# Antibody Fv mutations against RelE

The target was the mRNA interferase RelE from Bacillota: MEWEVEWTDDSRKDLKELDGSLRKQVLQAIKKVKKNPVSIFKNGYGKPLGNKNNVDLTGLYKVVLKKSGIRIVYELVELDGKMTIIVIGARKDEQVYKEAYKRITSQK

The starting Fv, with heavy (HC) and light (LC) chains each numbered sequentially: VH: EVQLVESGGGLMRPGGSLKLSCAASGFTFSDYGMSWVRQTPEKRLEWVAYINSKGNRIYYADTEKGRFTISRDNAKNTLYLQLSSLKIEDTAMYYCVRFNSKLIPIDYWGQGTSVTVSS VL: DIKMTQSPSSMYASLGERVTFTCKASQDIGFKLSWFQQRPGKSPKTLIYRFAILFDGVPSRFSGSGSGQDYSLTISSLEYEDMGVYFCLQDLKVPFTFGGGTKLELK

Predicted structure:
């Protein structure tokens, strides 16, 4: 099954703000992850997120680019076969989680 | 204005077949996933089936049900539900609903069409 | 399947009252919770998605809150047109499942 990558305005801005080398690394990572973006517990690439301190990200997934420390947070829309990129950043986990929650719970 | 108008309901005997239609207008039908949701006489809501915008991803609430087939015709802006081998418990008001792929499951509901199965 | 339990099953309230309904999921559903209103004799209408975001055209007296397994819908000041049945829905996992509804009646 092939997954389509979908971008939000916010995640497109995140990508644009990376320098060219990091942007290429992120795009390569997404190209790999989209082949199997499901949970690592289902032999995919995505680390499932959960509820911590009332920041409930259940239904979202994370991939970390170990060398650069860049985190990619996305949602799977399994009904449509879409992988929606929510946040890209070189922030600590807590900051990335708060930003993802803010973006998910805000009206666009 | 988004409009969803269901038709094709009626009174049926157990074992019968029926095809429901939903005419969509006021939006680009081919951009949206669609579902059927039914409401039983006890007023319980039950999600029945989903079909994505392209028609190539389909999900049903109950695998034993191989009795229902969801389909769509994007050229006619129409959603369908084929009901086969009808049972008394299939008696319900059947609603056509629109799914928004950007994190909104059900955003608009149709008017409903009534299906009654009795012997 | 994820079971959605609504309470109370019915309630009476007066115009202008603050009213709160609850919806409990059998497991953590995150932000994947919607609320619908069904007025007498009408089809359901979407009120809230992502547990707290008002759908277009929904009055600001409606609000949603919650996290994890526990969610609430609040009407800050009840109006005549708010009479009807309110349903919650989870869309985290197929099959998508509704709560049993809360019937709101005016005194």
């Amino acid at each position: 099954m092939e997954w389509e990558v979908e971008w939000t305005d916010d995640s497109r801005k995140d990508l644009k703000e990376l320098d060219g080398s990091l942007r290429k690394q992120v795009l390569q990572a997404i190209k790999k992850v989209k082949k199997n973006p499901v949970s690592i517990f289902k032999n995919g690439y995505g680390k499932p997120l959960g509820n911590k301190n009332n920041v409930d990200l259940t239904g979202l997934y994370k991939v970390v680019l170990k060398k650069s420390g860049i985190r990619i947070v996305y949602e799977l829309v399994e009904l449509d076969g879409k992988m929606t990129i929510i946040v890209i950043g070189a922030r600590k986990d807590e900051q990335v989680y708060k930003e993802a929650y803010k973006r998910i719970t805000s009206q666009k | 204005e988004v409009q969803l108008v269901e038709s094709g309901g009626g009174l049926m005997r157990p074992g019968g077949s029926l095809k429901l239609s939903c005419a969509a207008s006021g939006f680009t039908f081919s951009d949206y996933g669609m579902s059927w949701v039914r409401q039983t006489p006890e007023k319980r809501l039950e999600w029945v089936a989903y079909i994505n915008s392209k028609g190539n991803r389909i999900y049903y609430a109950d695998t034993e049900k191989g009795r229902f087939t969801i389909s769509r015709d994007n050229a006619k802006n129409t959603l369908y539900l084929q009901l086969s081998s009808l049972k008394i418990e299939d008696t319900a008001m059947y609603y056509c609903v629109r799914f928004n792929s950007k994190l909104i499951p059900i955003d608009y509901w149709g008017q409903g069409t009534s299906v009654t199965v009795s012997s | 399947d994820i079971k959605m339990t609504q309470s109370p099953s019915s309630m009476y309230a007066s115009l202008g009252e603050r009213v709160t309904f609850t919806c409990k999921a059998s497991q953590d559903i995150g932000f994947k919770l919607s609320w619908f209103q069904q007025r007498p004799g009408k089809s359901p209408k979407t009120l809230i998605y992502r547990f707290a975001i008002l759908f277009d055209g929904v009055p600001s007296r409606f609000s949603g809150s919650g996290s994890g397994q526990d969610y609430s819908l609040t009407i800050s000041s009840l109006e005549y047109e708010d009479m009807g049945v309110y349903f919650c829905l989870q869309d985290l996992k197929v099959p998508f499942t509704f709560g049993g509804g809360t019937k709101l009646e005016l005194k």

Every structure and outcome here was predicted by computer, not measured in a lab.

Mutant 1. With K to T at LC position 93 and V to P at LC position 94, the Fv was predicted to perform better than the starting design. In CDR-L3, position 93 had no lasting target contact either way, but proline rested against target L79, which valine had only grazed. HC W47 also reached L79, while HC N52 left target D80. Better enclosure of the leucine may explain the gain, though neither mutation was tested alone. Both were kept.

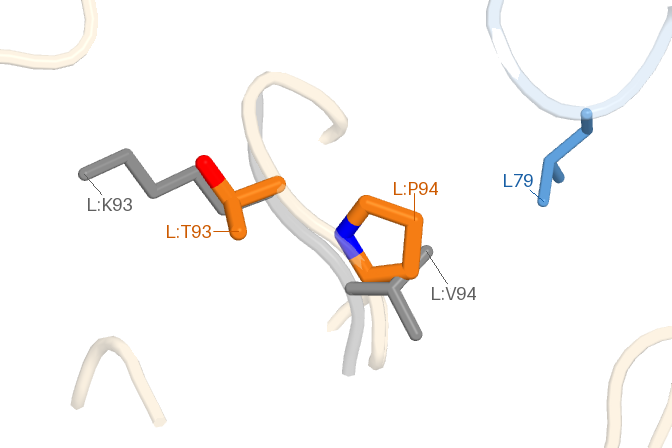
V to P at LC position 94 and K to T at LC position 93 with target L79, showing old side chains in gray, new ones in orange and the target in blue. The close-ups each come from a single predicted structure, whose polar contacts are dashed; the discussion ignores those that don't recur across predictions.

Mutant 2. Consider I to H at LC position 53, which lowered predicted affinity relative to the best design so far. This CDR-L2 isoleucine had lain against target T105 and Q107. Histidine kept Q107 and hydrogen-bonded to the target S106 backbone, but gave up T105. Contacts elsewhere with target L60, L79 and the I104 backbone also went, apparently outweighing new ones with N51, V77 and D80. Isoleucine stayed.

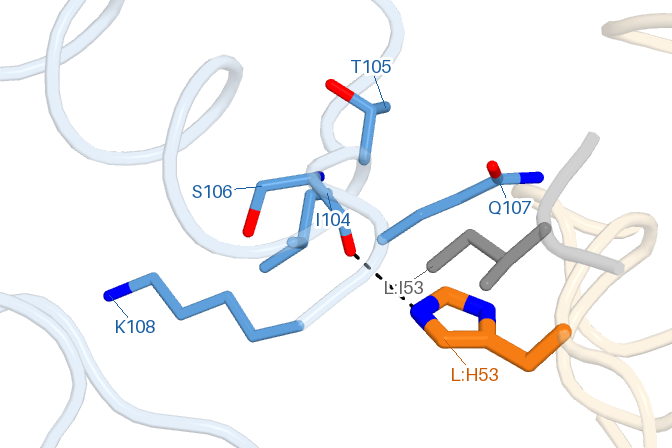
I to H at LC position 53, with target I104 through K108.

Mutant 3. All told, R to N at HC position 57 with A to V at LC position 52 left predicted binding about the same. The CDR-H2 arginine had touched target M1, D80 and G81 and hydrogen-bonded to the E2 and E78 backbones, whereas the shorter asparagine bonded only to the D80 backbone. The CDR-L2 valine gained target T105, and HC K54 formed a salt bridge with target E4. Gains and losses may have cancelled, and the pair was not adopted.

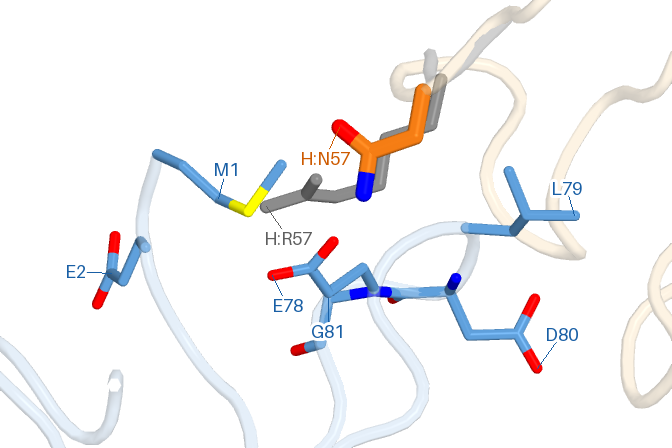
R to N at HC position 57, with target M1, E2 and E78 through G81.

Mutant 4. The modeled complex suggested that I to K at HC position 104 with I to H at LC position 53 loosened binding greatly. Neither residue at HC position 104, in CDR-H3, held a target contact, and histidine again traded target T105 for the S106 backbone. An unpaired lysine charge may have added a penalty, but the contacts did not explain the size of the drop. Both were discarded.

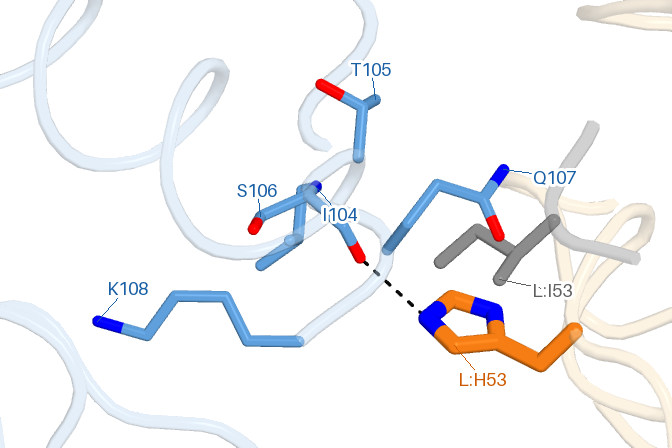
I to H at LC position 53, beside target I104 through K108.

Mutant 5. Against the target, A to V at LC position 52 alone was predicted to outperform the best design so far. Valine's extra methyl groups reached target T105, where alanine had made no lasting contact, and nothing else changed. This implied that losing HC R57 had offset the benefit in mutant 3. Valine was carried forward.

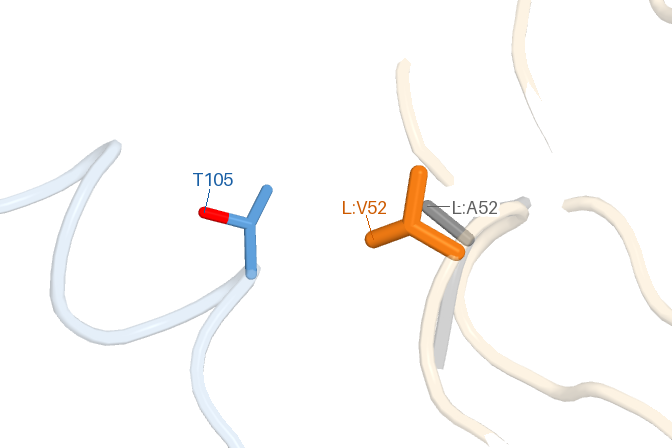
A to V at LC position 52, with target T105.

Mutant 6. Consider Y to M at HC position 50 with D to H at LC position 28. Computed affinity fell. In CDR-H2, methionine still met target L79 but lacked the hydroxyl for tyrosine's hydrogen bond to target D80, and HC W47 lost L79. In CDR-L1, histidine replaced a like-charge approach to target D56 with a hydrogen bond. Either mutation could have caused the decline, and neither was kept.

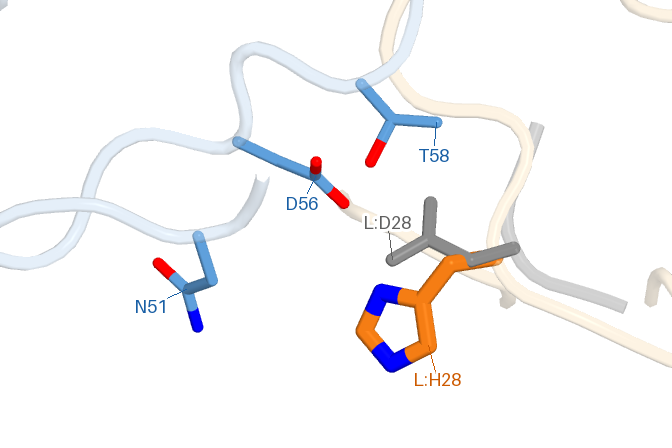
D to H at LC position 28, with target N51, D56 and T58.

Mutant 7. All told, the mutant with D to E at LC position 28 and I to V at LC position 53 was expected to bind more weakly. Glutamate left a negative charge beside target D56, and the backbone of framework residue LC G68 lost its hydrogen bond to D56. The smaller valine held target T105 and Q107 but no longer reached S106. Either loss may have mattered, and the pair was dropped.

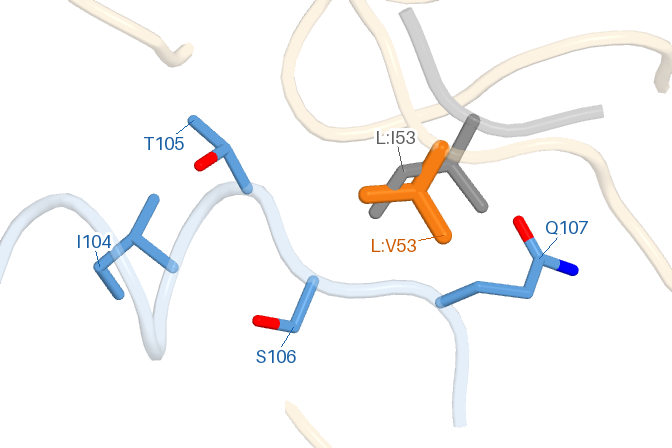
I to V at LC position 53, with target I104 through Q107.

Mutant 8. Modeling suggested that R to Q at HC position 57 with D to L at LC position 28 loosened binding. Glutamine touched target M1 in place of arginine's D80 and G81. Leucine removed the like charge but only brushed target D56 and T58. The LC G68 bond to target D56 and the HC W47 contact with target L79 also disappeared, so both chains seemed to lose grip. Neither mutation was retained.

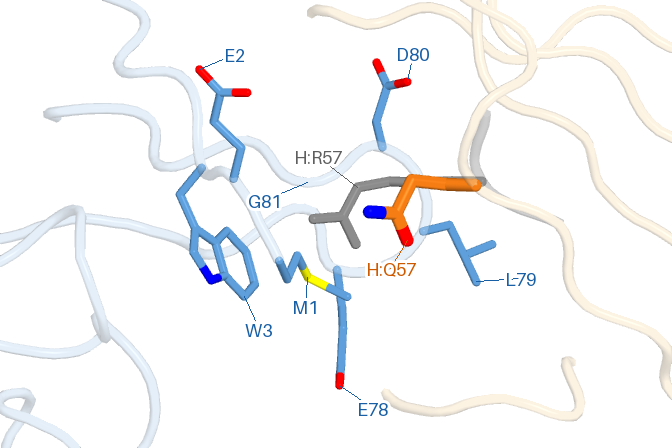
R to Q at HC position 57, with target M1 through W3 and E78 through G81.

Mutant 9. With G to D at LC position 30, the Fv was predicted to perform far worse than the best design so far. This CDR-L1 glycine had lightly touched target D56 and T58. The mutant could not be placed reliably on the target, so its contacts were unknown. Added bulk, perhaps worsened by repulsion from D56, was a plausible cause. Glycine stayed.

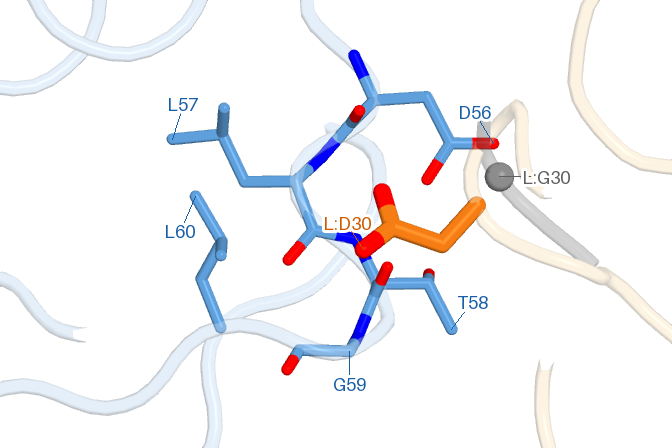
G to D at LC position 30, overlaid on the earlier design's pose, with target D56 through L60.

Mutant 10. Consider G to A at LC position 30, which lowered predicted affinity sharply. Alanine made fuller contact with target D56 and T58 than glycine had, while HC W47 lost target L79. Since even a neutral methyl group was costly, the loop probably depended on glycine's small size or backbone freedom. Alanine was rejected.

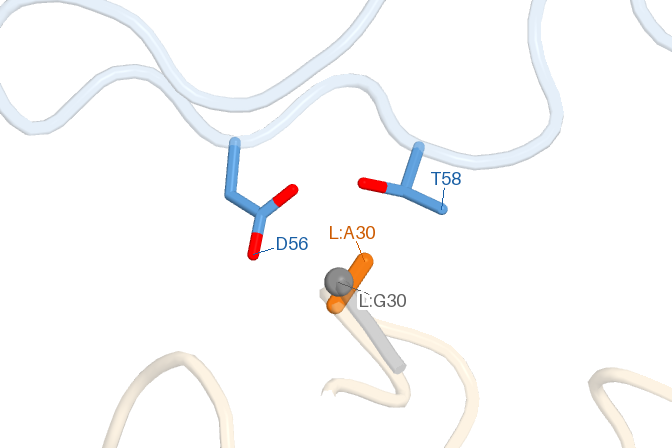
G to A at LC position 30, with target D56 and T58.

Mutant 11. All told, F to Y at HC position 99 with F to L at LC position 51 strengthened predicted binding. The CDR-H3 tyrosine just reached target V77 and D80, where phenylalanine had no stable contact. In CDR-L2, leucine gave up the ring's contact with target T105 and skimmed Y101. HC L103 also settled against target V77, a hydrophobic contact that may have helped. The two effects could not be separated, and both mutations were carried forward.

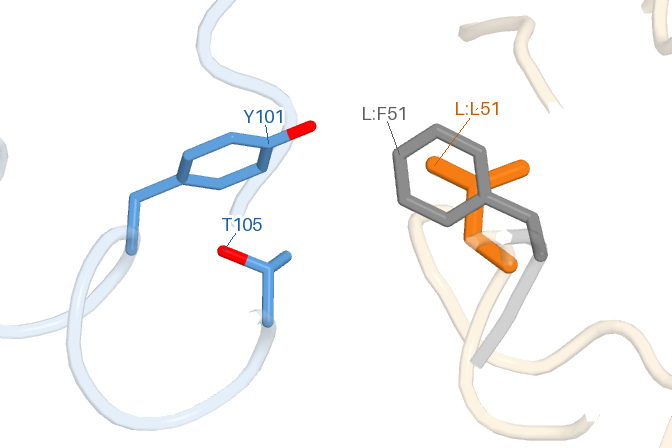
F to L at LC position 51, with target Y101 and T105.

Mutant 12. The modeled complex suggested that Y to W at HC position 99 with D to G at LC position 28 loosened binding. Tryptophan met target L79 instead of V77 and D80, but HC W47 and LC P94 lost L79 and HC L103 lost V77, as though the larger ring had crowded them out. Glycine also forfeited aspartate's hydrogen bond to target T58. Neither was kept.

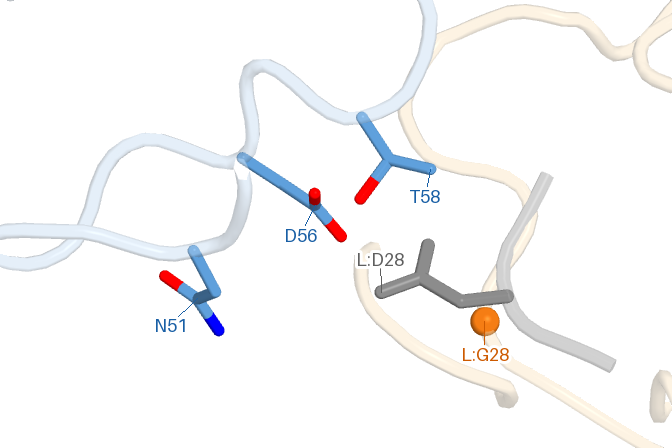
D to G at LC position 28, with target N51, D56 and T58.

Mutant 13. Retried on the updated design, I to K at HC position 104 with I to H at LC position 53 was predicted to perform on par with the best design so far. Unlike isoleucine, lysine now touched target V77 and formed a salt bridge with D80, though it sat near target K82 and HC L103 lost V77. Histidine kept target S106 and bonded to the target I104 backbone, losing T105 and Q107. The salt bridge may explain the milder result than in mutant 4. The pair was not adopted.

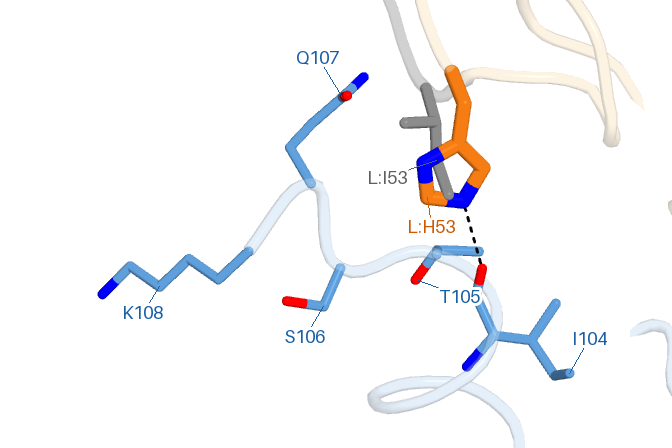
I to H at LC position 53, shown with target I104 through K108.

Mutant 14. Consider D to Q at LC position 28, which lowered modeled affinity. Glutamine removed the like charge near target D56 but lost the hydrogen bond to T58, making only glancing contact with target N51, D56 and T58. This single mutation suggested that aspartate's short, polar shape was worth its awkward charge, consistent with the decline of every pair that replaced it. Aspartate stayed.

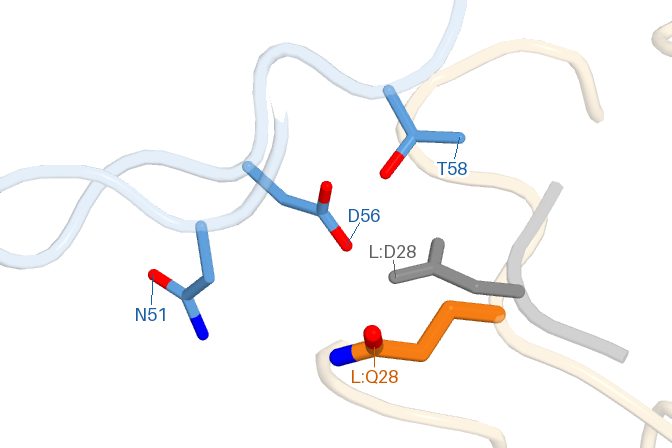
D to Q at LC position 28, with target N51, D56 and T58.

Mutant 15. All told, K to D at HC position 54 with I to H at LC position 53 made no clear difference to predicted binding. Neither lysine nor aspartate at this CDR-H2 position engaged the target consistently. Histidine kept target T105 and exchanged S106 and Q107 for a hydrogen bond to the target I104 backbone, perhaps an even trade in this background. Neither was kept.

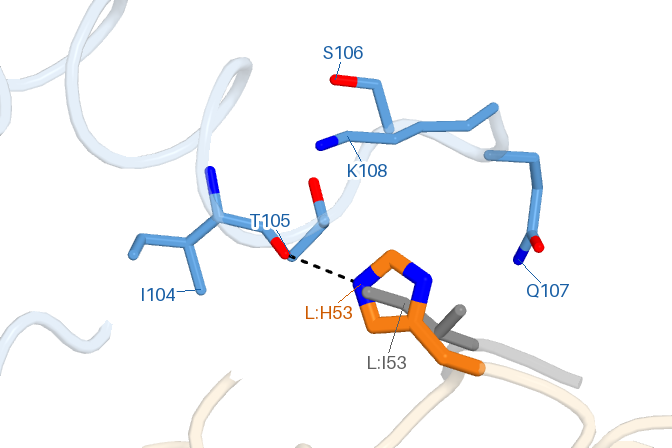
I to H at LC position 53, alongside target I104 through K108.

The best design overall combined HC Y99 with LC L51, V52, T93 and P94, and was predicted to bind far better than the start, with a confidently modeled interface: VH: EVQLVESGGGLMRPGGSLKLSCAASGFTFSDYGMSWVRQTPEKRLEWVAYINSKGNRIYYADTEKGRFTISRDNAKNTLYLQLSSLKIEDTAMYYCVRYNSKLIPIDYWGQGTSVTVSS VL: DIKMTQSPSSMYASLGERVTFTCKASQDIGFKLSWFQQRPGKSPKTLIYRLVILFDGVPSRFSGSGSGQDYSLTISSLEYEDMGVYFCLQDLTPPFTFGGGTKLELK

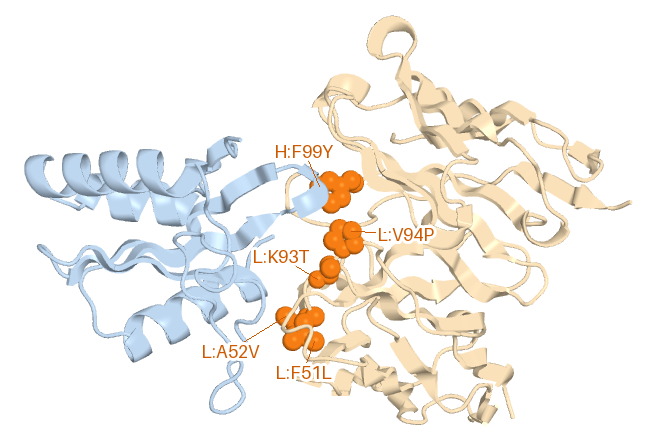
The final complex, with the target pale blue, the binder pale orange and side chains that differ from the start as orange spheres.

The predictions favored a hydrophobic enclosure for target L79, built from HC W47, Y50 and Y59 and LC P94 and F96, with HC L103 on neighboring target V77. At its polar edge, they favored the HC Y50 hydroxyl for target D80 and the long HC R57 for the target E78 and L79 backbones. Target E75 paired with positive LC K32 and R50, and aromatic LC F31 covered target L60 and I104. Branched aliphatic LC V52 and I53 suited target T105 through Q107. Near target D56 and T58, the preference was for glycine at LC position 30, aspartate at LC position 28 and an intact LC G68 backbone hydrogen bond.

The predictions weighed most clearly against adding a side chain at LC position 30, and also against replacing LC D28 merely to remove a like charge. Shortening HC R57 appeared costly, and no mutant with histidine at LC position 53 improved. Methionine at HC position 50 and tryptophan at HC position 99 were also suspect, though each was tested only alongside a mutation of LC D28.